Designing a nanobody against a CdiI immunity protein domain

The target is a CdiI immunity protein domain-containing protein from Comamonadaceae, and the sequence shown may be one domain of it.

Target sequence: MRFELIDHLTKVYFGQDADILFGETGAEIMASYRESSTPAELAALRAEIADYLGSHDDVEAAFARDFPRDYIPEDFGTSAKQFLDSVLAAVQ

The site is mostly helical. It combines nonpolar target residues, including V12, I20, L21 and F22, with polar and acidic ones such as H8, S32, E35, S36 and E41. The binder is a nanobody of 118 residues, numbered sequentially rather than by an antibody scheme.

Starting binder: EVQLQESGGGLVQAGGSLRLSCAASGSTFGIILTGWYRQAPGKQREVVAVILSSGRTNYVDSVKGRFTISRDNAKNTVYLQMNSLKPEDTAVYYCNVLRKAGGPDNEWGKGTLVTVSS

Computed backbone of the complex, before any changes:
């Protein structure tokens, strides 16, 4: 799967019960993600997000189709672009 | 992959206590979280308690102060101490692991039944 890391992030970390499992805010959830990640894994996620953003004319429609999220924290916004930018900022 | 075996379920009167165990065998590579979930008849499975690989824990509000999750790394076992049990705690309790890499994202035990009588 080309976008395996985005798929895992959205399905697991921003999935059902994310607030109990990892944290109530996007920032807290991404802190849990960083805690369990090596620098190489964080770099791979950054590269995958850049690839996704560069590969789609309508990122909002593509992301909603490909990676539905059960948990949408307010601090990461509601659009795909806001979400992906916030993830990028969290894993710099 | 990992195999999860729950034990410690049974029948207990309200106000009583039980300790559930979840023994893991097989590969624990990439596990980021171990948790206890429960499913009452006719209801969806719900999270009860989690312990992250860091040791950080969290609980659903309805069990805070009554249930404690803990881990014994030497035995590859996670425990759920359940105190002050109520009839609404009656359910099949499942152990779960979440994985980041090296296997399936989720793996589940077969469950252990807890019945709390009034």

All structures and outcomes here are computed, and none has been confirmed by experiment. Each mutant is made from and compared with the template, meaning the best design so far.

1. Binder L52, in CDR2, only grazes target L21 and S32. What follows from changing L to N at position 52? Result: Predicted binding is essentially unchanged, and the template stays. N52 brushes target E35, and binder N58 gains contact with target I20. Binder S54 stops packing against target E35, and binder R56 loses its hydrogen bond to target S32, so gains and losses may cancel.

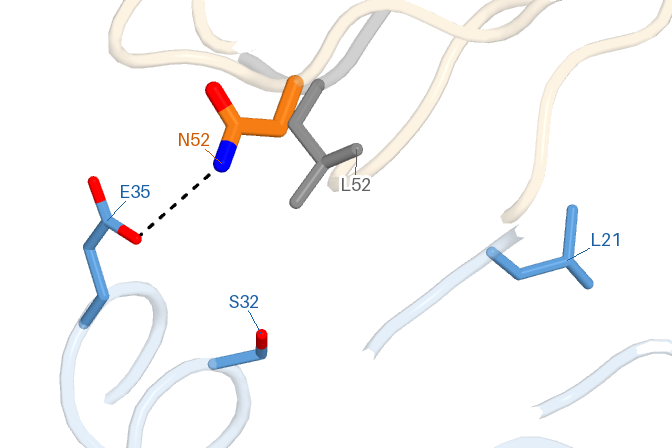
L to N at position 52 beside target L21, S32 and E35, with the old side chain gray, the new one orange and target residues blue. These views use one predicted model apiece and draw its polar contacts as dashes; the text follows the consensus of the predictions, so the two can differ.

2. How does an aromatic ring, L to F at position 52, compare with the leucine that skims target L21 and S32? Result: The mutant is inferior by the score. F52 reaches target F22, and CDR3 gains contacts, but binder I32, L33 and S54 lose their packing against target F22, L21 and E35, respectively. The ring probably displaces useful neighbors.

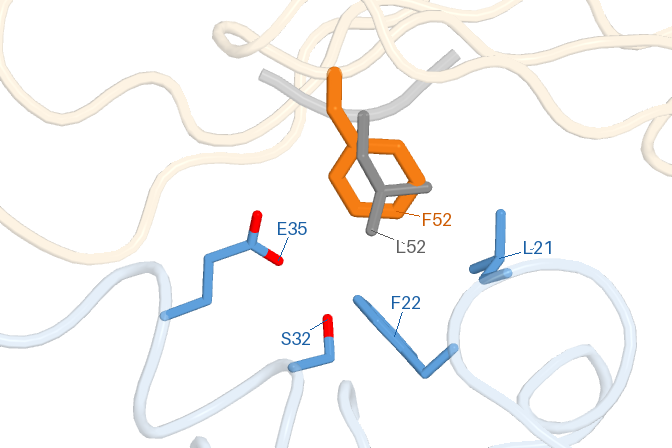
L to F at position 52, with target L21, F22, S32 and E35.

3. Binder S54, in CDR2, lies against target E35 and hydrogen bonds to it. What does S to K at position 54 do? Result: There is little change in predicted binding, so serine stays. Despite its complementary charge, K54 hardly meets E35 and forms no salt bridge.

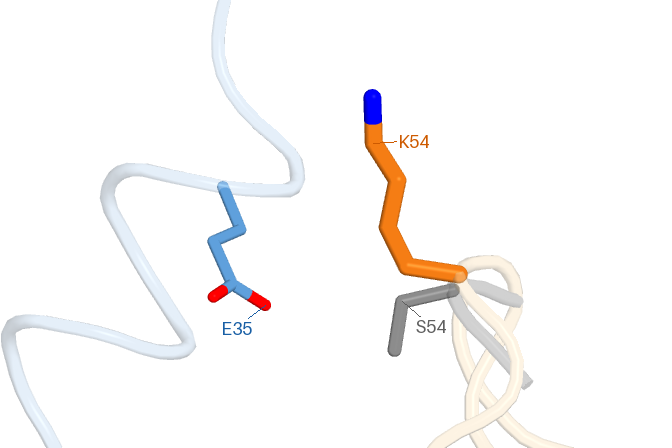
S to K at position 54, with target E35.

4. What if the same serine, hydrogen bonded to target E35, gives way to a neutral amide, S to Q at position 54? Result: Predicted binding is again about level, and the template stands. Q54 makes only glancing contact with E35, suggesting that the serine's hydrogen bond contributes little.

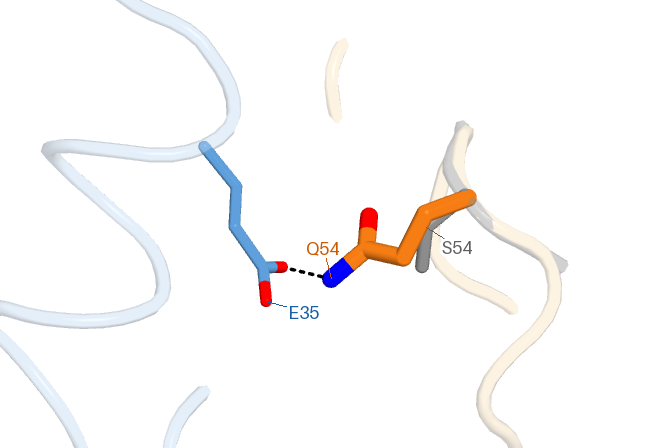
S to Q at position 54, with target E35.

5. Binder L33, in CDR1, rests on target L21 and F22, while binder D105, in CDR3, touches target V12. What comes of L to I at position 33 with D to N at position 105? Result: Predicted binding is reduced. Both positions keep their partners, while binder L98 shifts from target F22 to L21. These contacts do not clearly explain the decline, and either mutation could be responsible.

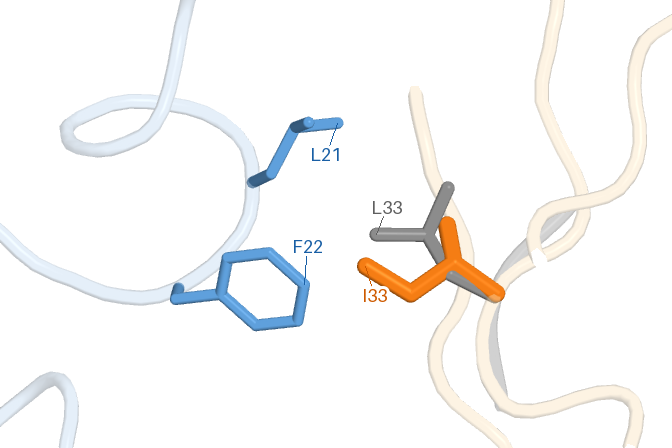
L to I at position 33, with target L21 and F22.

6. Binder L52 lightly touches target L21 and S32, and binder L98, in CDR3, presses against target F22. How does L to I at position 52 fare with L to D at position 98? Result: The pair is far inferior by the score. I52 grazes target L21 and E35, and D98 lies against target V12. Binder I32 loses target F22, and binder K100 loses target H8 and Y33. Placing a carboxylate against nonpolar surface is a likely cost, though neither mutation is tested alone.

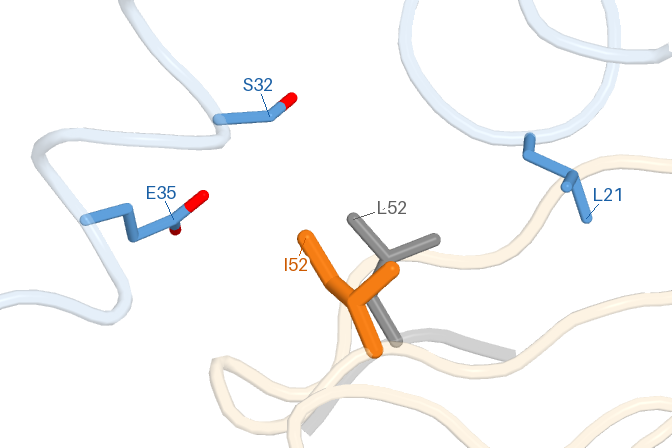
L to I at position 52, with target L21, S32 and E35.

7. The same binder leucines, L52 near target L21 and S32 and L98 on target F22, change again. What about L to I at position 52 with L to G at position 98? Result: Predicted binding is greatly reduced, and no reliable bound arrangement emerges. Glycine may leave a gap and loosen CDR3, but the isoleucine shared with the previous mutant could also contribute.

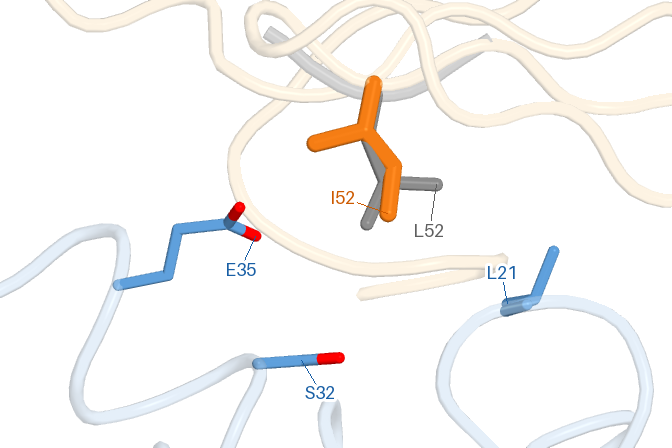
L to I at position 52, overlaid on the template's pose, with target L21, S32 and E35.

8. Binder A101, in CDR3, has no consistent contact with the target. What is the effect of A to P at position 101? Result: Predicted binding is improved, and this mutant becomes the template. P101 nestles against target E4, L5 and H8. Binder K100 now packs against target E41, giving up contacts with target H8, Y33 and S37. The proline ring probably supplies packing surface while restraining the loop.

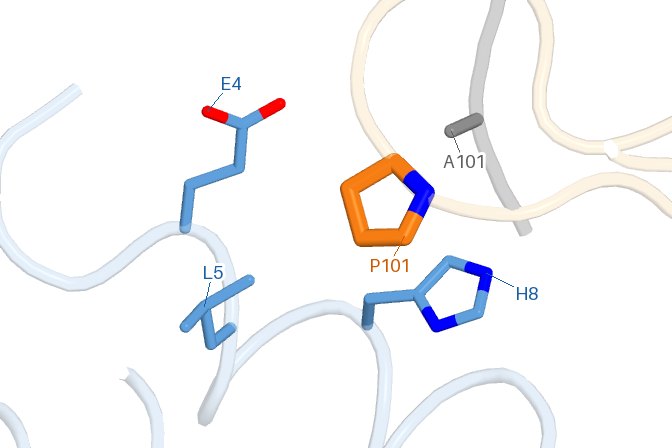
A to P at position 101, with target E4, L5 and H8.

9. Binder L33 covers target L21 and F22. Binder R56, in CDR2, hydrogen bonds to target S32 and forms a salt bridge with target E35. What happens with L to K at position 33 and R to H at position 56? Result: By the score this mutant is far inferior, and its placement on the target is uncertain. Lysine brings charge to a nonpolar patch, while the shorter, mostly neutral histidine is unlikely to keep the salt bridge. Either could account for the loss.

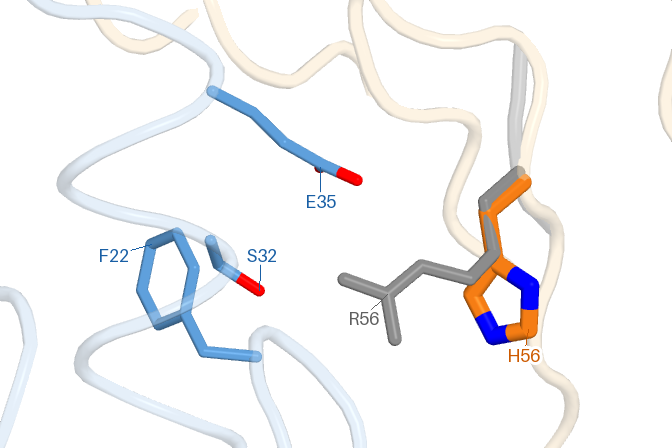
R to H at position 56, overlaid on the template's pose, with target F22, S32 and E35.

10. Binder Y59, in CDR2, scarcely reaches target I20. Does removing its hydroxyl, Y to F at position 59, matter? Result: Predicted binding holds about steady, and tyrosine is retained. F59 has the same marginal contact, so the hydroxyl seems to play little part at the interface.

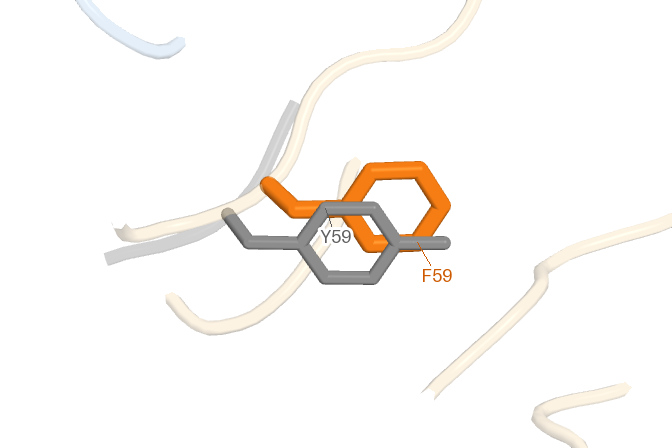
Y to F at position 59, with no target residue near enough to be drawn.

11. Binder V50, in CDR2, sits against target L21, while binder D105 has no stable partner in this template. What follows V to F at position 50 with D to Q at position 105? Result: Predicted binding is sharply reduced. F50 contacts target I20 and L21, Q105 finds no steady partner, and binder I32 loses target F22. Crowding by the ring is plausible, although the effects of the two mutations cannot be separated.

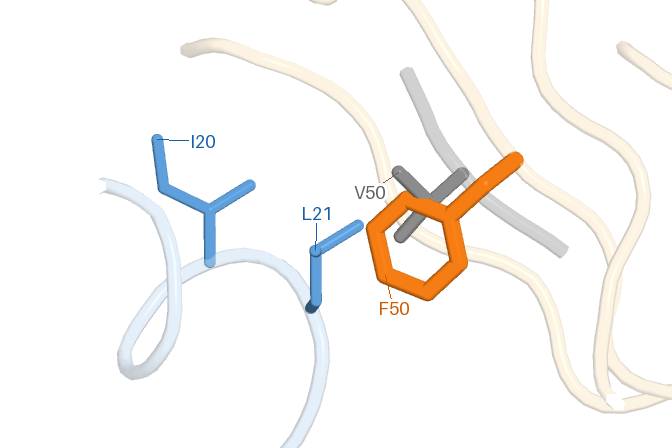
V to F at position 50, with target I20 and L21.

12. Binder I32, in CDR1, fits against target Y13, F22 and S36. How does the site respond to I to W at position 32? Result: The mutant is far inferior by the score. W32 makes no lasting target contact, and binder L33 loses target L21, although binder N58 gains a hydrogen bond to that residue's backbone. The indole is probably too large for the space isoleucine fills.

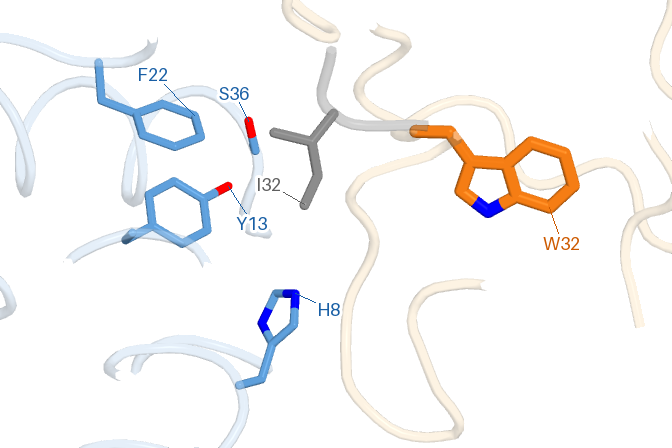
I to W at position 32, with target H8, Y13, F22 and S36.

13. Binder P101 leans on target E4, L5 and H8. What does P to E at position 101 bring? Result: Predicted binding is reduced. E101 loses that packing and lies near the similarly charged target E41, while neighboring CDR3 contacts rearrange. Charge repulsion and a more flexible loop may both contribute.

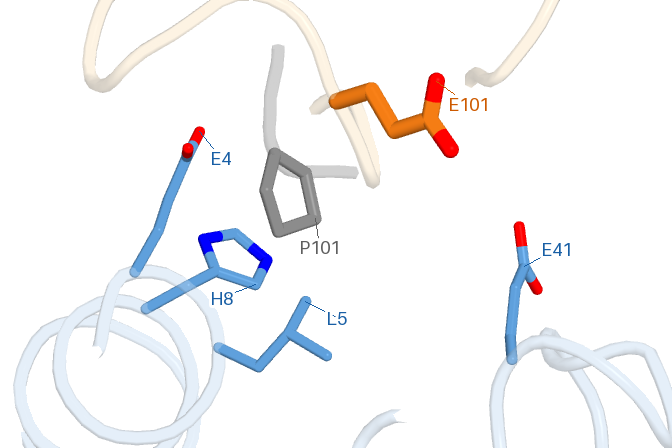
P to E at position 101, with target E4, L5, H8 and E41.

14. Binder I32 touches target Y13, F22 and S36, and binder R56 engages target S32 and E35. How do I to M at position 32 and R to T at position 56 fare together? Result: Predicted binding is much reduced, with no dependable model of the complex. Flexible methionine may fit less snugly, and threonine lacks arginine's reach and charge, but their separate effects are unknown.

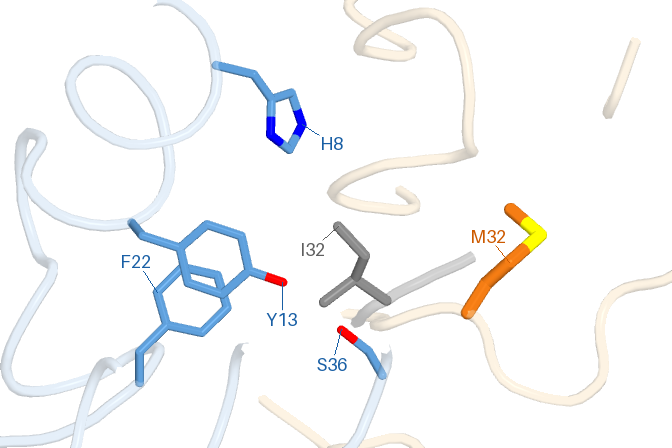
I to M at position 32, overlaid on the template's pose, with target H8, Y13, F22 and S36.

15. Binder L98 lies against target F22. What happens when its branch point moves, with L to I at position 98? Result: This mutant is superior by the score and becomes the template, carrying I98 and P101. I98 contacts target V12 in place of F22. The swap alone does not explain the gain, though branching nearer the backbone may steady CDR3 while keeping the position nonpolar.

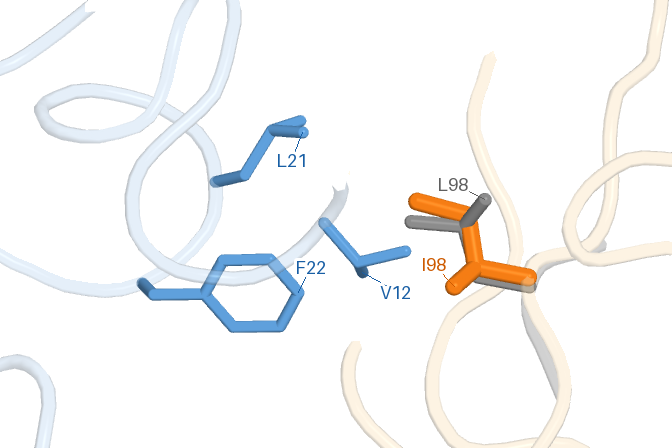
L to I at position 98, with target V12, L21 and F22.

16. Binder L52 now skims target L21, F22, S32 and E35, and the backbone of binder R99, in CDR3, hydrogen bonds to target H8. What comes of L to H at position 52 with R to L at position 99? Result: Predicted binding is improved, and both mutations join the template. H52 hydrogen bonds to the backbone of target L21 and rests on target F22, while L99 keeps the backbone bond to target H8. Binder S54 and I98 gain packing against target E35 and F22, respectively. Histidine may suit this spot by combining a ring, which asparagine lacks, with hydrogen bonding, which phenylalanine lacks. Still, neither mutation can be credited alone.

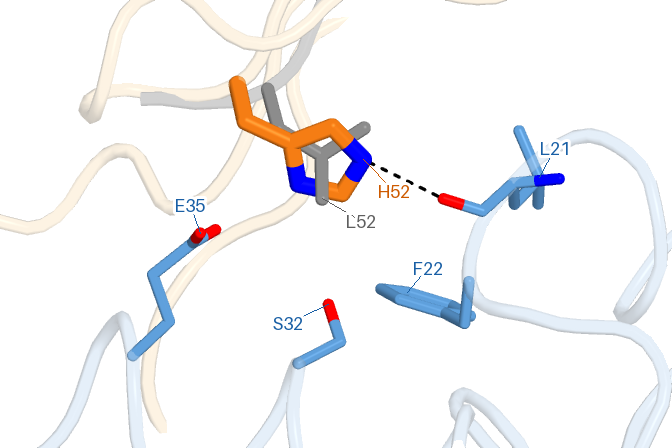
L to H at position 52, with target L21, F22, S32 and E35.

17. Binder S54 touches and hydrogen bonds to target E35. What does S to F at position 54 do? Result: Predicted binding is practically unchanged, and serine stays. F54 lies against target S32 and E35, while binder R56 loses its salt bridge to E35. The added packing may offset the lost polar contacts.

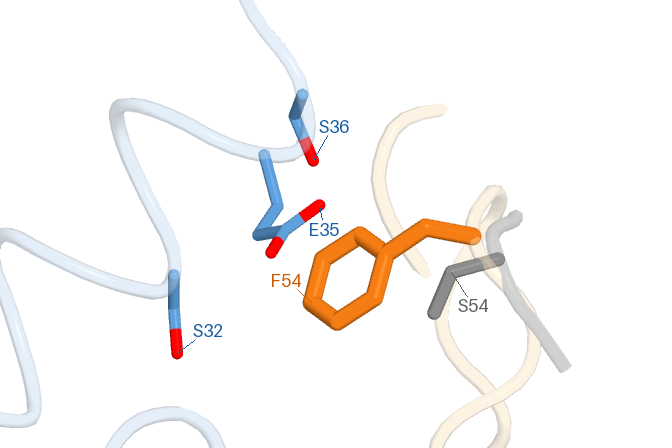
S to F at position 54, with target S32, E35 and S36.

The best design is mutant 16, which is far superior to the starting binder by the score. It carries L to H at position 52, L to I at position 98, R to L at position 99 and A to P at position 101, and its interface is modelled with confidence.

Final binder: EVQLQESGGGLVQAGGSLRLSCAASGSTFGIILTGWYRQAPGKQREVVAVIHSSGRTNYVDSVKGRFTISRDNAKNTVYLQMNSLKPEDTAVYYCNVILKPGGPDNEWGKGTLVTVSS

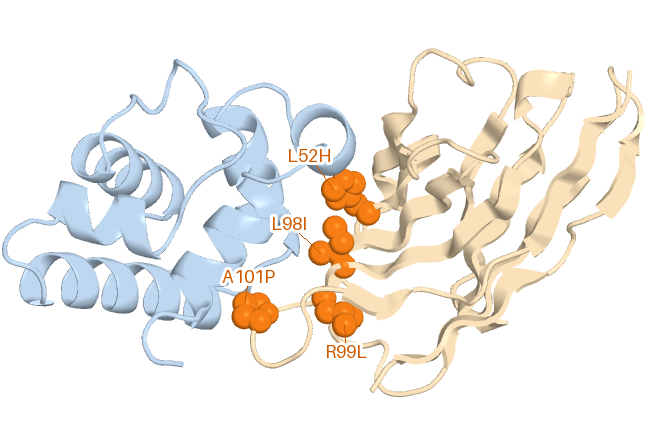
The whole final complex, with the target pale blue, the binder pale orange and side chains that differ from the start as orange spheres.

The predictions favor a core of moderately sized aliphatic side chains: binder I32 against target Y13 and S36, binder L33 and V50 around target L21, and binder I98 between target V12 and F22. They also favor proline at binder position 101, against target L5 and H8. Histidine at position 52, bonded to the target backbone, is favored in combination with leucine at position 99.

Around this core, the preferred design keeps positive binder residues opposite target acids, R56 facing E35 and K100 facing E41, and pairs binder D105 with target K11, though none of these is tested alone. Binder position 54 tolerates varied side chains, and position 59 can spare its hydroxyl. The predictions disfavor tryptophan at position 32, phenylalanine at 52 and glutamate at 101. Less certainly, because the evidence comes from paired mutations, they also disfavor a bulky ring at position 50, charge at 33 or 98, glycine at 98 and shorter replacements for binder R56.